User: A tyrosine sits on a helix beside an exposed strand in my target, a bacterial putative RNase H-like HicB family nuclease. How does my nanobody meet that surface?

Target: MRKHKFKVILEQDENDGGYTVTVPALPGCITEGDTIQEALENAQEAIRGYLEALQIQGRPLPEKDIQLFYGEVEVSL

Starting nanobody: QVQLVESGGGLVQPGGSLRLSCAASGFAFSKKLMTWVRQAPGKGPEWIATILRNGRKYYDDSTKGRFTISRDNAKNTLYLQMTSLKPEDTALYYCAKARYLFVELGVINIAYRGPGTQVTVSS

The predicted pose of the binder on its target:
């Protein structure tokens, strides 16, 4: 059985310290968690479900993940 | 124990409005992704709208612009404001606690749902 790696983005909620998770390679795949560990575990389950849904719908699975880069830019107002 | 109780359904004329409520208990409501789903007789469940713990909202295209999801964490209550109702909106409406959402696929994983409240749109 092949293993697939997917990059995930965790956005921390300002008010309660929890996390919302999105998956760049899987548009619209959304989950959440109270801790980073829980959010990553839930993301794994959600990603598996998303890929299974694609297979059921007869849609192609992504062959590889998306390249992502982090950058910062400064602006003056 | 988890409990979800919907209310606010009823008979309305086309073009009318309703506000559905879902009273939640038995879990940390403010920390959970909450969802409205509807089911017409003889049809499968149809995802309507989801609100995340951070307040971000997602809608199915068929009701976008007419329905608004909201939550009041102090009252542990989920809302669905429906406007411009059509006969096609006639269904049993459920609130649900979900683990994840696939917006692009219109798929939602439902952990718990309530008994529902009937909305009937008829002249």
């Amino acid at each position: 059985m092949r293993k697939h790696k997917f990059k995930v983005i965790l956005e921390q909620d300002e008010n309660d310290g929890g996390y919302t998770v999105t998956v760049p390679a899987l548009p619209g795949c959304i989950t959440e968690g109270d801790t980073i560990q829980e959010a990553l575990e839930n993301a794994q389950e959600a990603i598996r479900g998303y890929l299974e849904a694609l297979q059921i719908q007869g849609r192609p699975l992504p062959e590889k993940d998306i390249q992502l880069f982090y950058g910062e830019v400064e602006v003056s107002l | 124990q988890v409990q979800l109780v919907e209310s606010g359904g009823g008979l309305v004329q086309p073009g009318g409005s309703l506000r559905l409520s879902c009273a939640a208990s038995g879990f940390a409501f403010s920390k959970k992704l909450m969802t409205w789903v509807r089911q017409a007789p003889g049809k499968g469940p149809e995802w309507i709208a989801t609100i995340l713990r951070n307040g971000r909202k997602y809608y199915d295209d068929s009701t976008k612009g007419r329905f608004t999801i909201s939550r009041d964490n102090a009252k542990n209550t989920l809302y669905l404001q429906m406007t411009s109702l059509k006969p096609e909106d006639t269904a049993l409406y459920y609130c649900a606690k979900a683990r994840y959402l696939f917006v692009e696929l219109g798929v939602i994983n439902i952990a718990y749902r309530g008994p529902g409240t009937q909305v009937t749109v008829s002249s």

Model: Every structure and binding outcome here comes from computational prediction, with no experimental measurement behind it. Numbering runs sequentially along each chain, without an antibody scheme.

In the binder's CDR3, the backbones of Arg99, Leu101 and Val103 hydrogen-bond to target Thr31, Ile30 and Gly28, respectively. Binder Tyr100, Phe102 and Leu105 lie against the helix carrying that tyrosine, Tyr50. CDR1 and CDR2 meet the strand and nearby acidic residues.

User: What does Ser30Tyr do in CDR1?

Model: The design ranks about the same as its parent, the best design so far. Serine only grazes target Asp16, whereas tyrosine rests against it. The added contact brings no evident benefit, so serine stays.

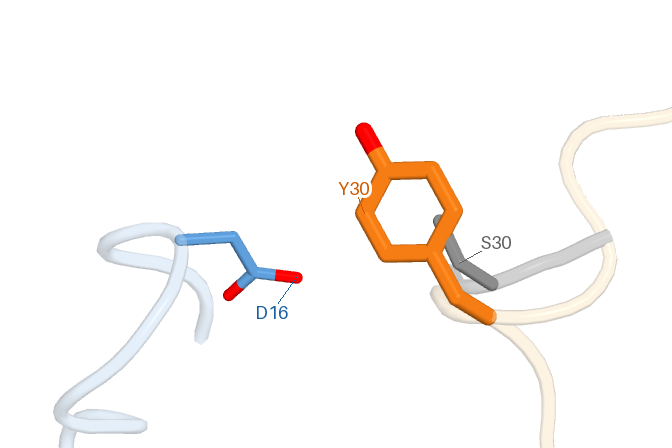
Ser30Tyr is shown near target Asp16, with the old side chain gray, the new one orange and the target blue. Here and below, any dashes link polar atoms that lie close in one sampled model; some don't hold up in repeat predictions, and the text doesn't count them.

User: And Tyr58His in CDR2?

Model: It is computed to be neutral and is not kept. Either ring lies against target Ile30, suggesting that a smaller, more polar ring can cover this hydrophobic side chain adequately.

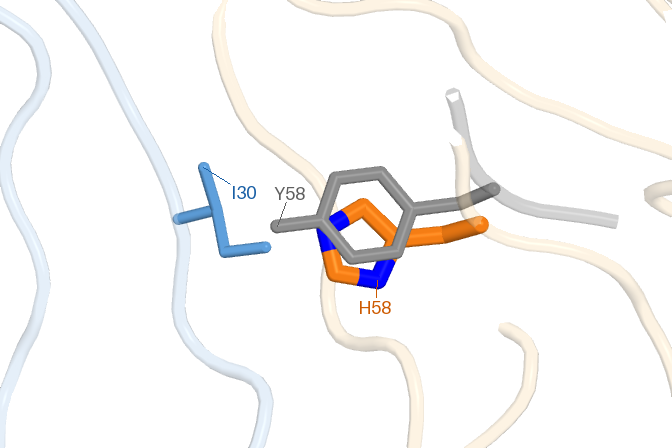
Tyr58His is shown beside target Ile30.

User: How does Phe102Leu fare in CDR3?

Model: The ranking hardly moves, and phenylalanine stays. Its ring touches target Cys29, Ala46, Gly49 and Tyr50, between strand and helix. Leucine retains only Cys29 and Tyr50, which apparently provides enough nonpolar contact.

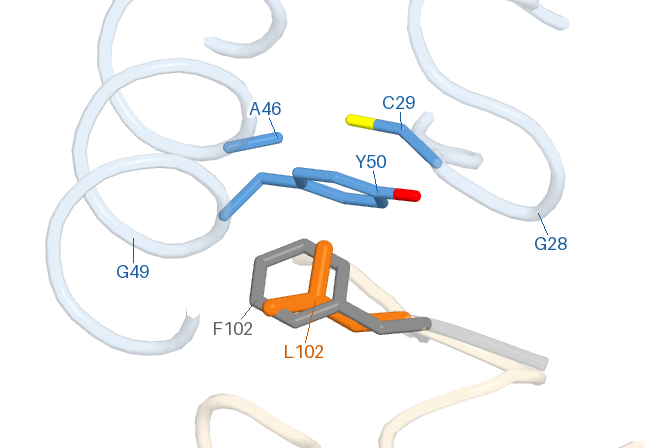
Phe102Leu is shown among target Cys29, Ala46, Gly49 and Tyr50.

User: What about Tyr100Trp in the same loop?

Model: This design ranks level with the parent, which is retained. Both aromatic side chains lean on target Thr31, Glu45 and Ala46, so the larger ring system finds no additional partner.

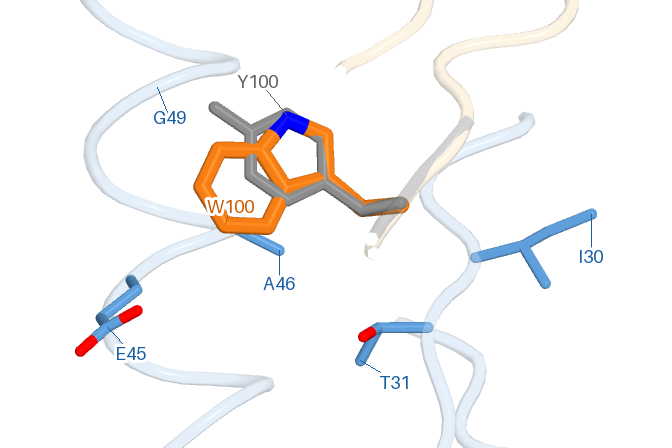
Tyr100Trp is shown with target Thr31, Glu45 and Ala46.

User: And its neighbor, Arg99Gln?

Model: Predicted stability is essentially unchanged. The backbone hydrogen bond to target Thr31 survives, and glutamine adds a hydrogen bond to target Asn42. That bond may merely replace one with water. Arginine stays.

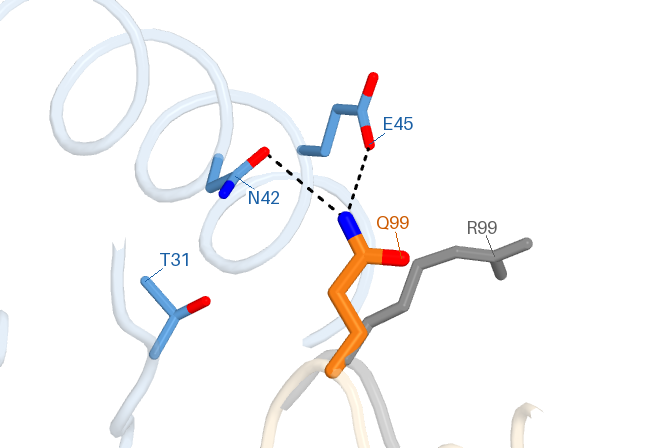
Arg99Gln is shown near target Thr31, Asn42 and Glu45.

User: What happens with Leu33Met in CDR1?

Model: It ranks far better and becomes the parent. Leucine offers a backbone hydrogen bond to target Glu32. Methionine preserves it and also settles against target Ile30, Thr31 and Glu32. Its longer, unbranched side chain probably follows the strand's surface in a way that leucine's forked end cannot.

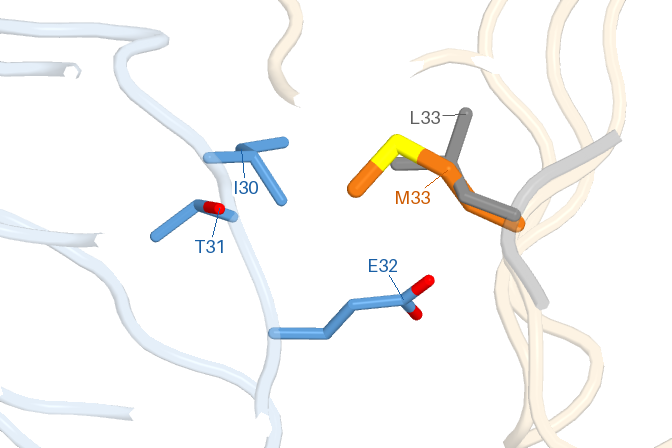
Leu33Met is shown along target Ile30, Thr31 and Glu32.

User: With Met33 in place, what does Phe102Val do?

Model: It is predicted to destabilize the complex and is dropped. Valine keeps target Tyr50 but loses Cys29, Ala46 and Gly49, while binder Leu105 also loses its contact with Tyr50. Valine seems too short to bridge strand and helix.

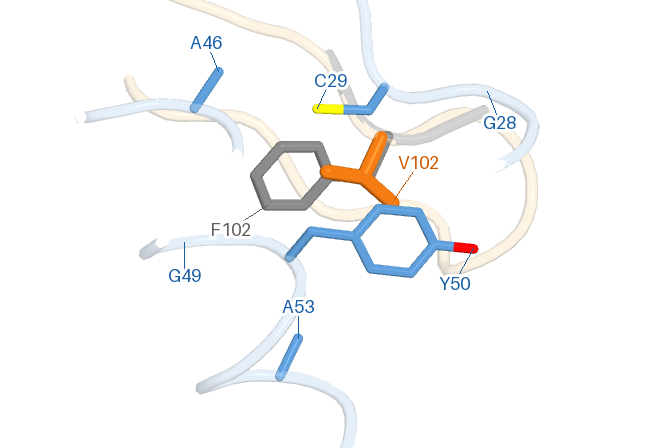
Phe102Val is shown among target Cys29, Ala46, Gly49 and Tyr50.

User: And Phe102Leu on this parent?

Model: Again the substitution is computed to be neutral, and Phe102 stays. Leucine gives up target Ala46 and Gly49 but reaches both Cys29 and Tyr50. Comparison with valine suggests that this reach matters more than aromaticity.

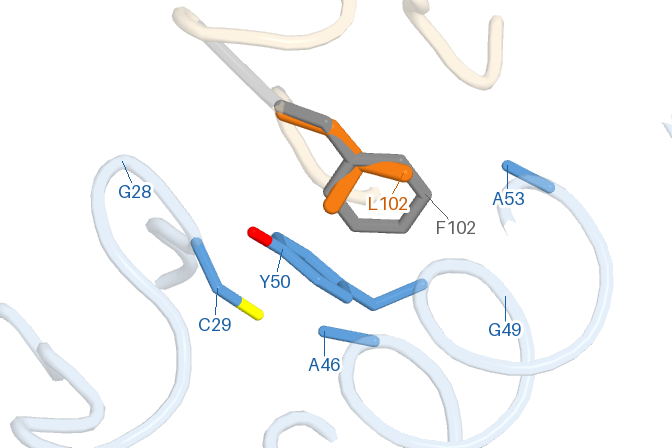
Phe102Leu is shown with target Cys29, Ala46, Gly49, Tyr50 and Ala53.

User: Further along CDR3, how does Val107Ile do?

Model: It ranks better and is carried forward with Met33. Valine brushes Gln57 on the target helix, and isoleucine lightly touches both Ala53 and Gln57, while binder Met33 loses contact with target Thr31. The extra carbon may fill space at the rim, though such faint contacts do not fully explain the gain.

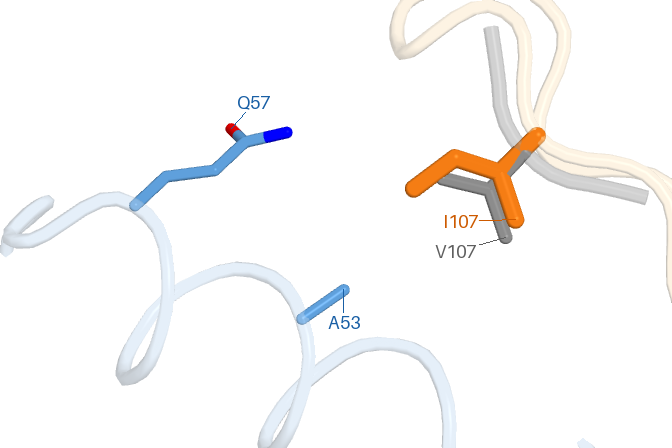
Val107Ile is shown beside target Ala53 and Gln57.

User: What is the effect of Arg53Ser in CDR2?

Model: The design ranks about even with the parent, so arginine remains. Arginine forms a salt bridge with target Asp34, hydrogen-bonds to the Gly33 backbone and rests on Gly18. Serine only skims target Asp13 and Thr20, and binder Leu52 loses contact with target Ile30. The contacts do not explain why these losses are tolerated.

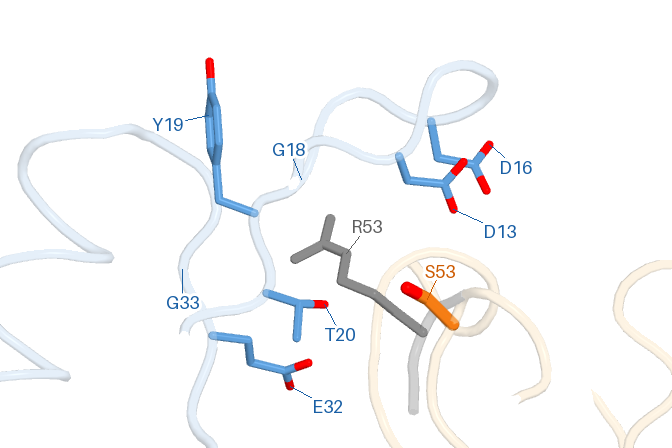
Arg53Ser is shown near target Asp13, Gly18, Thr20 and Gly33.

User: What about Leu105Ile in CDR3?

Model: It is computed to be strongly unfavorable and is discarded. Both isomers contact Tyr50 and Leu54 on the target helix, but the interface shifts elsewhere. Binder Lys31 and Arg53 come away from target Asp16 and Gly18, respectively, and binder Lys32 loses its salt bridge to target Asp34. In exchange, binder Met33 and Arg53 meet target Thr31 and Glu32, and binder Arg99 pairs with target Glu45. Branching next to the backbone may strain the loop and alter how the nanobody sits.

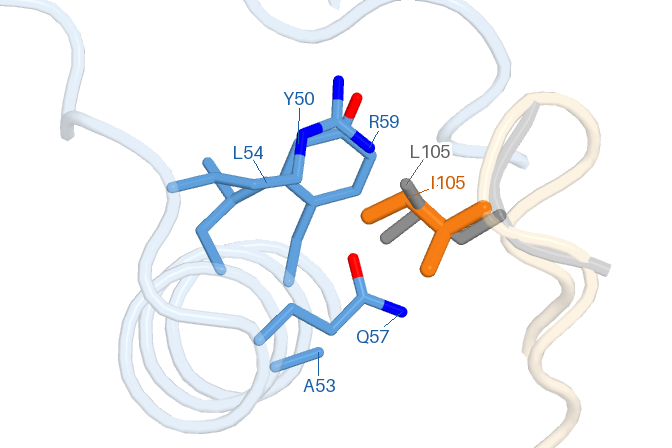
Leu105Ile is shown with target Tyr50, Ala53, Leu54, Gln57 and Arg59.

User: Back in CDR1, what does Met33Asn do?

Model: This design ranks far worse, so methionine stays. In the parent, methionine lies against target Glu32 and bonds to it through the backbone. Asparagine loses both interactions and merely grazes target Ile30, Thr31 and Glu32. A new salt bridge from binder Arg53 to Glu32 does not compensate. As with leucine, limited reach may be the problem, here compounded by polarity.

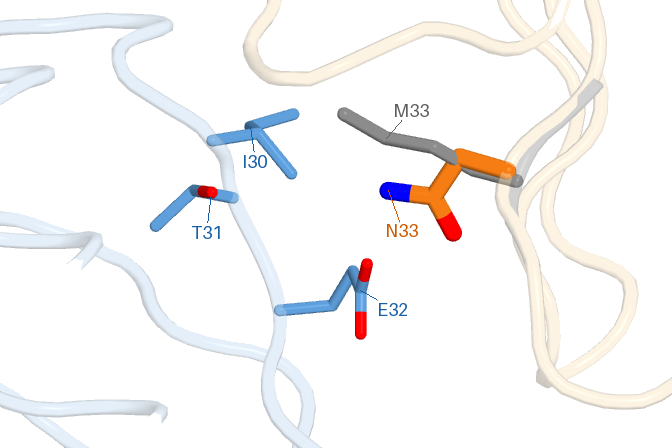
Met33Asn is shown along target Ile30, Thr31 and Glu32.

User: How does Glu104Ala in CDR3 compare?

Model: It is predicted to destabilize the complex and is not kept. Both residues touch Pro27 in a target loop, and binder Met33 and Arg53 even gain contacts with target Thr31 and Glu32. Glutamate's length or charge may matter, but the contacts leave the cause open.

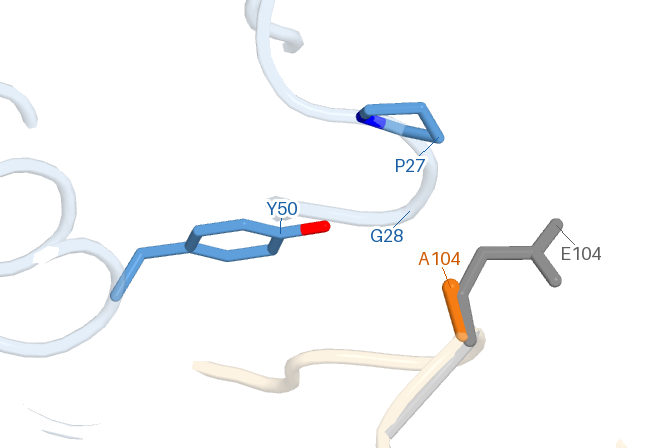
Glu104Ala is shown near target Pro27, Gly28 and Tyr50.

User: And Asn54Asp in CDR2?

Model: No real change in rank results, and the parent stands. Asparagine has glancing contact with target Glu11 and Thr20, whereas aspartate has no consistent partner, perhaps because Glu11 repels it. Binder Arg53 also loses its hydrogen bond to target Gly33, at no apparent cost.

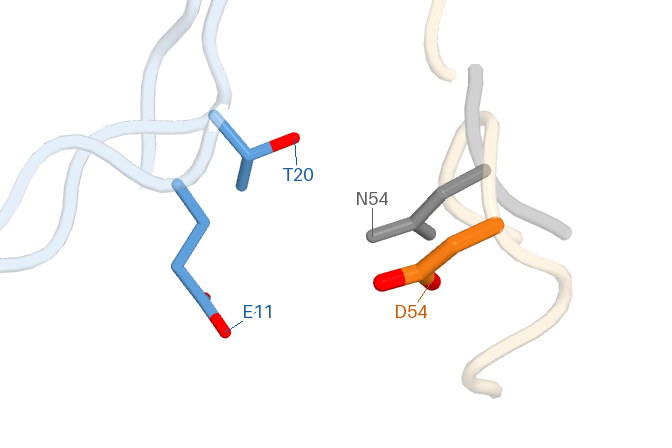
Asn54Asp is shown beside target Glu11 and Thr20.

User: What happens with Ile107Asn?

Model: A large destabilization is predicted, so isoleucine stays. Of its light contacts with target Ala53 and Gln57, asparagine retains only Ala53. The gains and losses elsewhere match those of Leu105Ile, including the broken salt bridge between binder Lys32 and target Asp34. A nonpolar side chain here may help position CDR3 despite scarcely reaching the target.

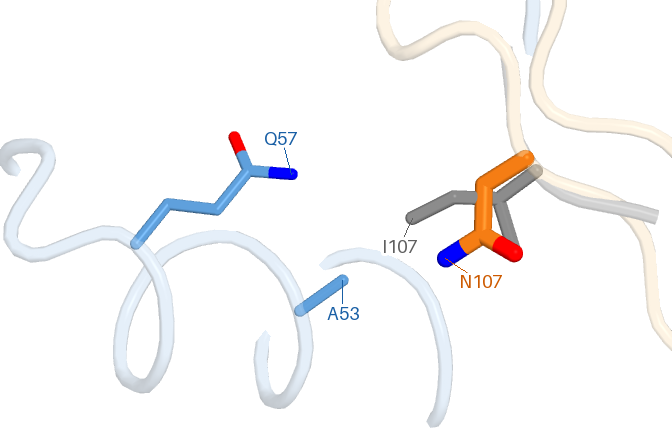
Ile107Asn is shown beside target Ala53 and Gln57.

User: What does Val103Ser do in CDR3?

Model: It is computed to be favorable and is kept. Serine gives up valine's packing against target Gly28 but preserves the hydrogen bond between their backbones. Binder Glu104 now touches Gly28, while binder Met33 and Arg53 gain target Thr31 and Glu32. A small polar residue may let the loop settle more comfortably.

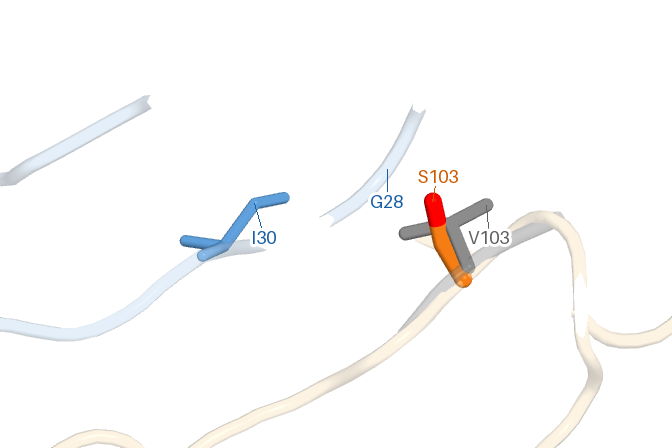
Val103Ser is shown with target Gly28 and Ile30.

User: Which design ranks best overall?

Model: Leu33Met + Val107Ile + Val103Ser does. It ranks far better than the start, and its interface is predicted with confidence.

Its sequence: QVQLVESGGGLVQPGGSLRLSCAASGFAFSKKMMTWVRQAPGKGPEWIATILRNGRKYYDDSTKGRFTISRDNAKNTLYLQMTSLKPEDTALYYCAKARYLFSELGIINIAYRGPGTQVTVSS

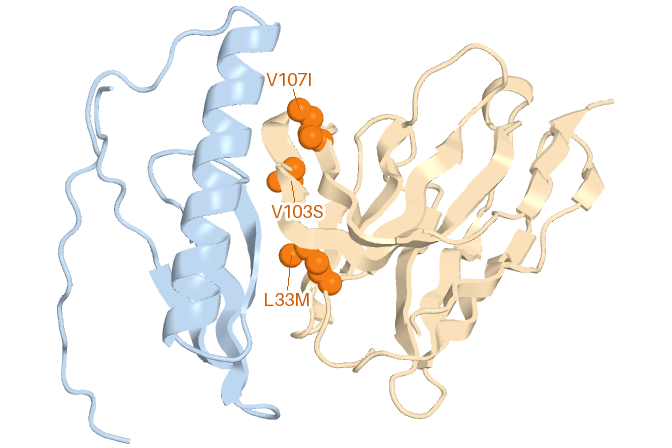
The final complex shows the target in pale blue and the binder in pale orange, with Leu33Met + Val107Ile + Val103Ser as orange spheres.

User: What does this target want from a binder?

Model: The predictions favor a CDR3 whose backbone, at positions 99, 101 and 103, hydrogen-bonds to target Thr31, Ile30 and Gly28, while its side chains cover the helix. That means an aromatic residue at binder position 100, phenylalanine or leucine at 102, and leucine at 105. They also favor methionine at 33 along the target strand, serine at 103, glutamate at 104 and isoleucine at 107.

Binder positions 30, 53, 54, 58 and 99 tolerate the substitution tried at each. The predictions argue against shortening 102 to valine or 104 to alanine, and most strongly against isoleucine's early branch at 105 or polar asparagine at 33 or 107.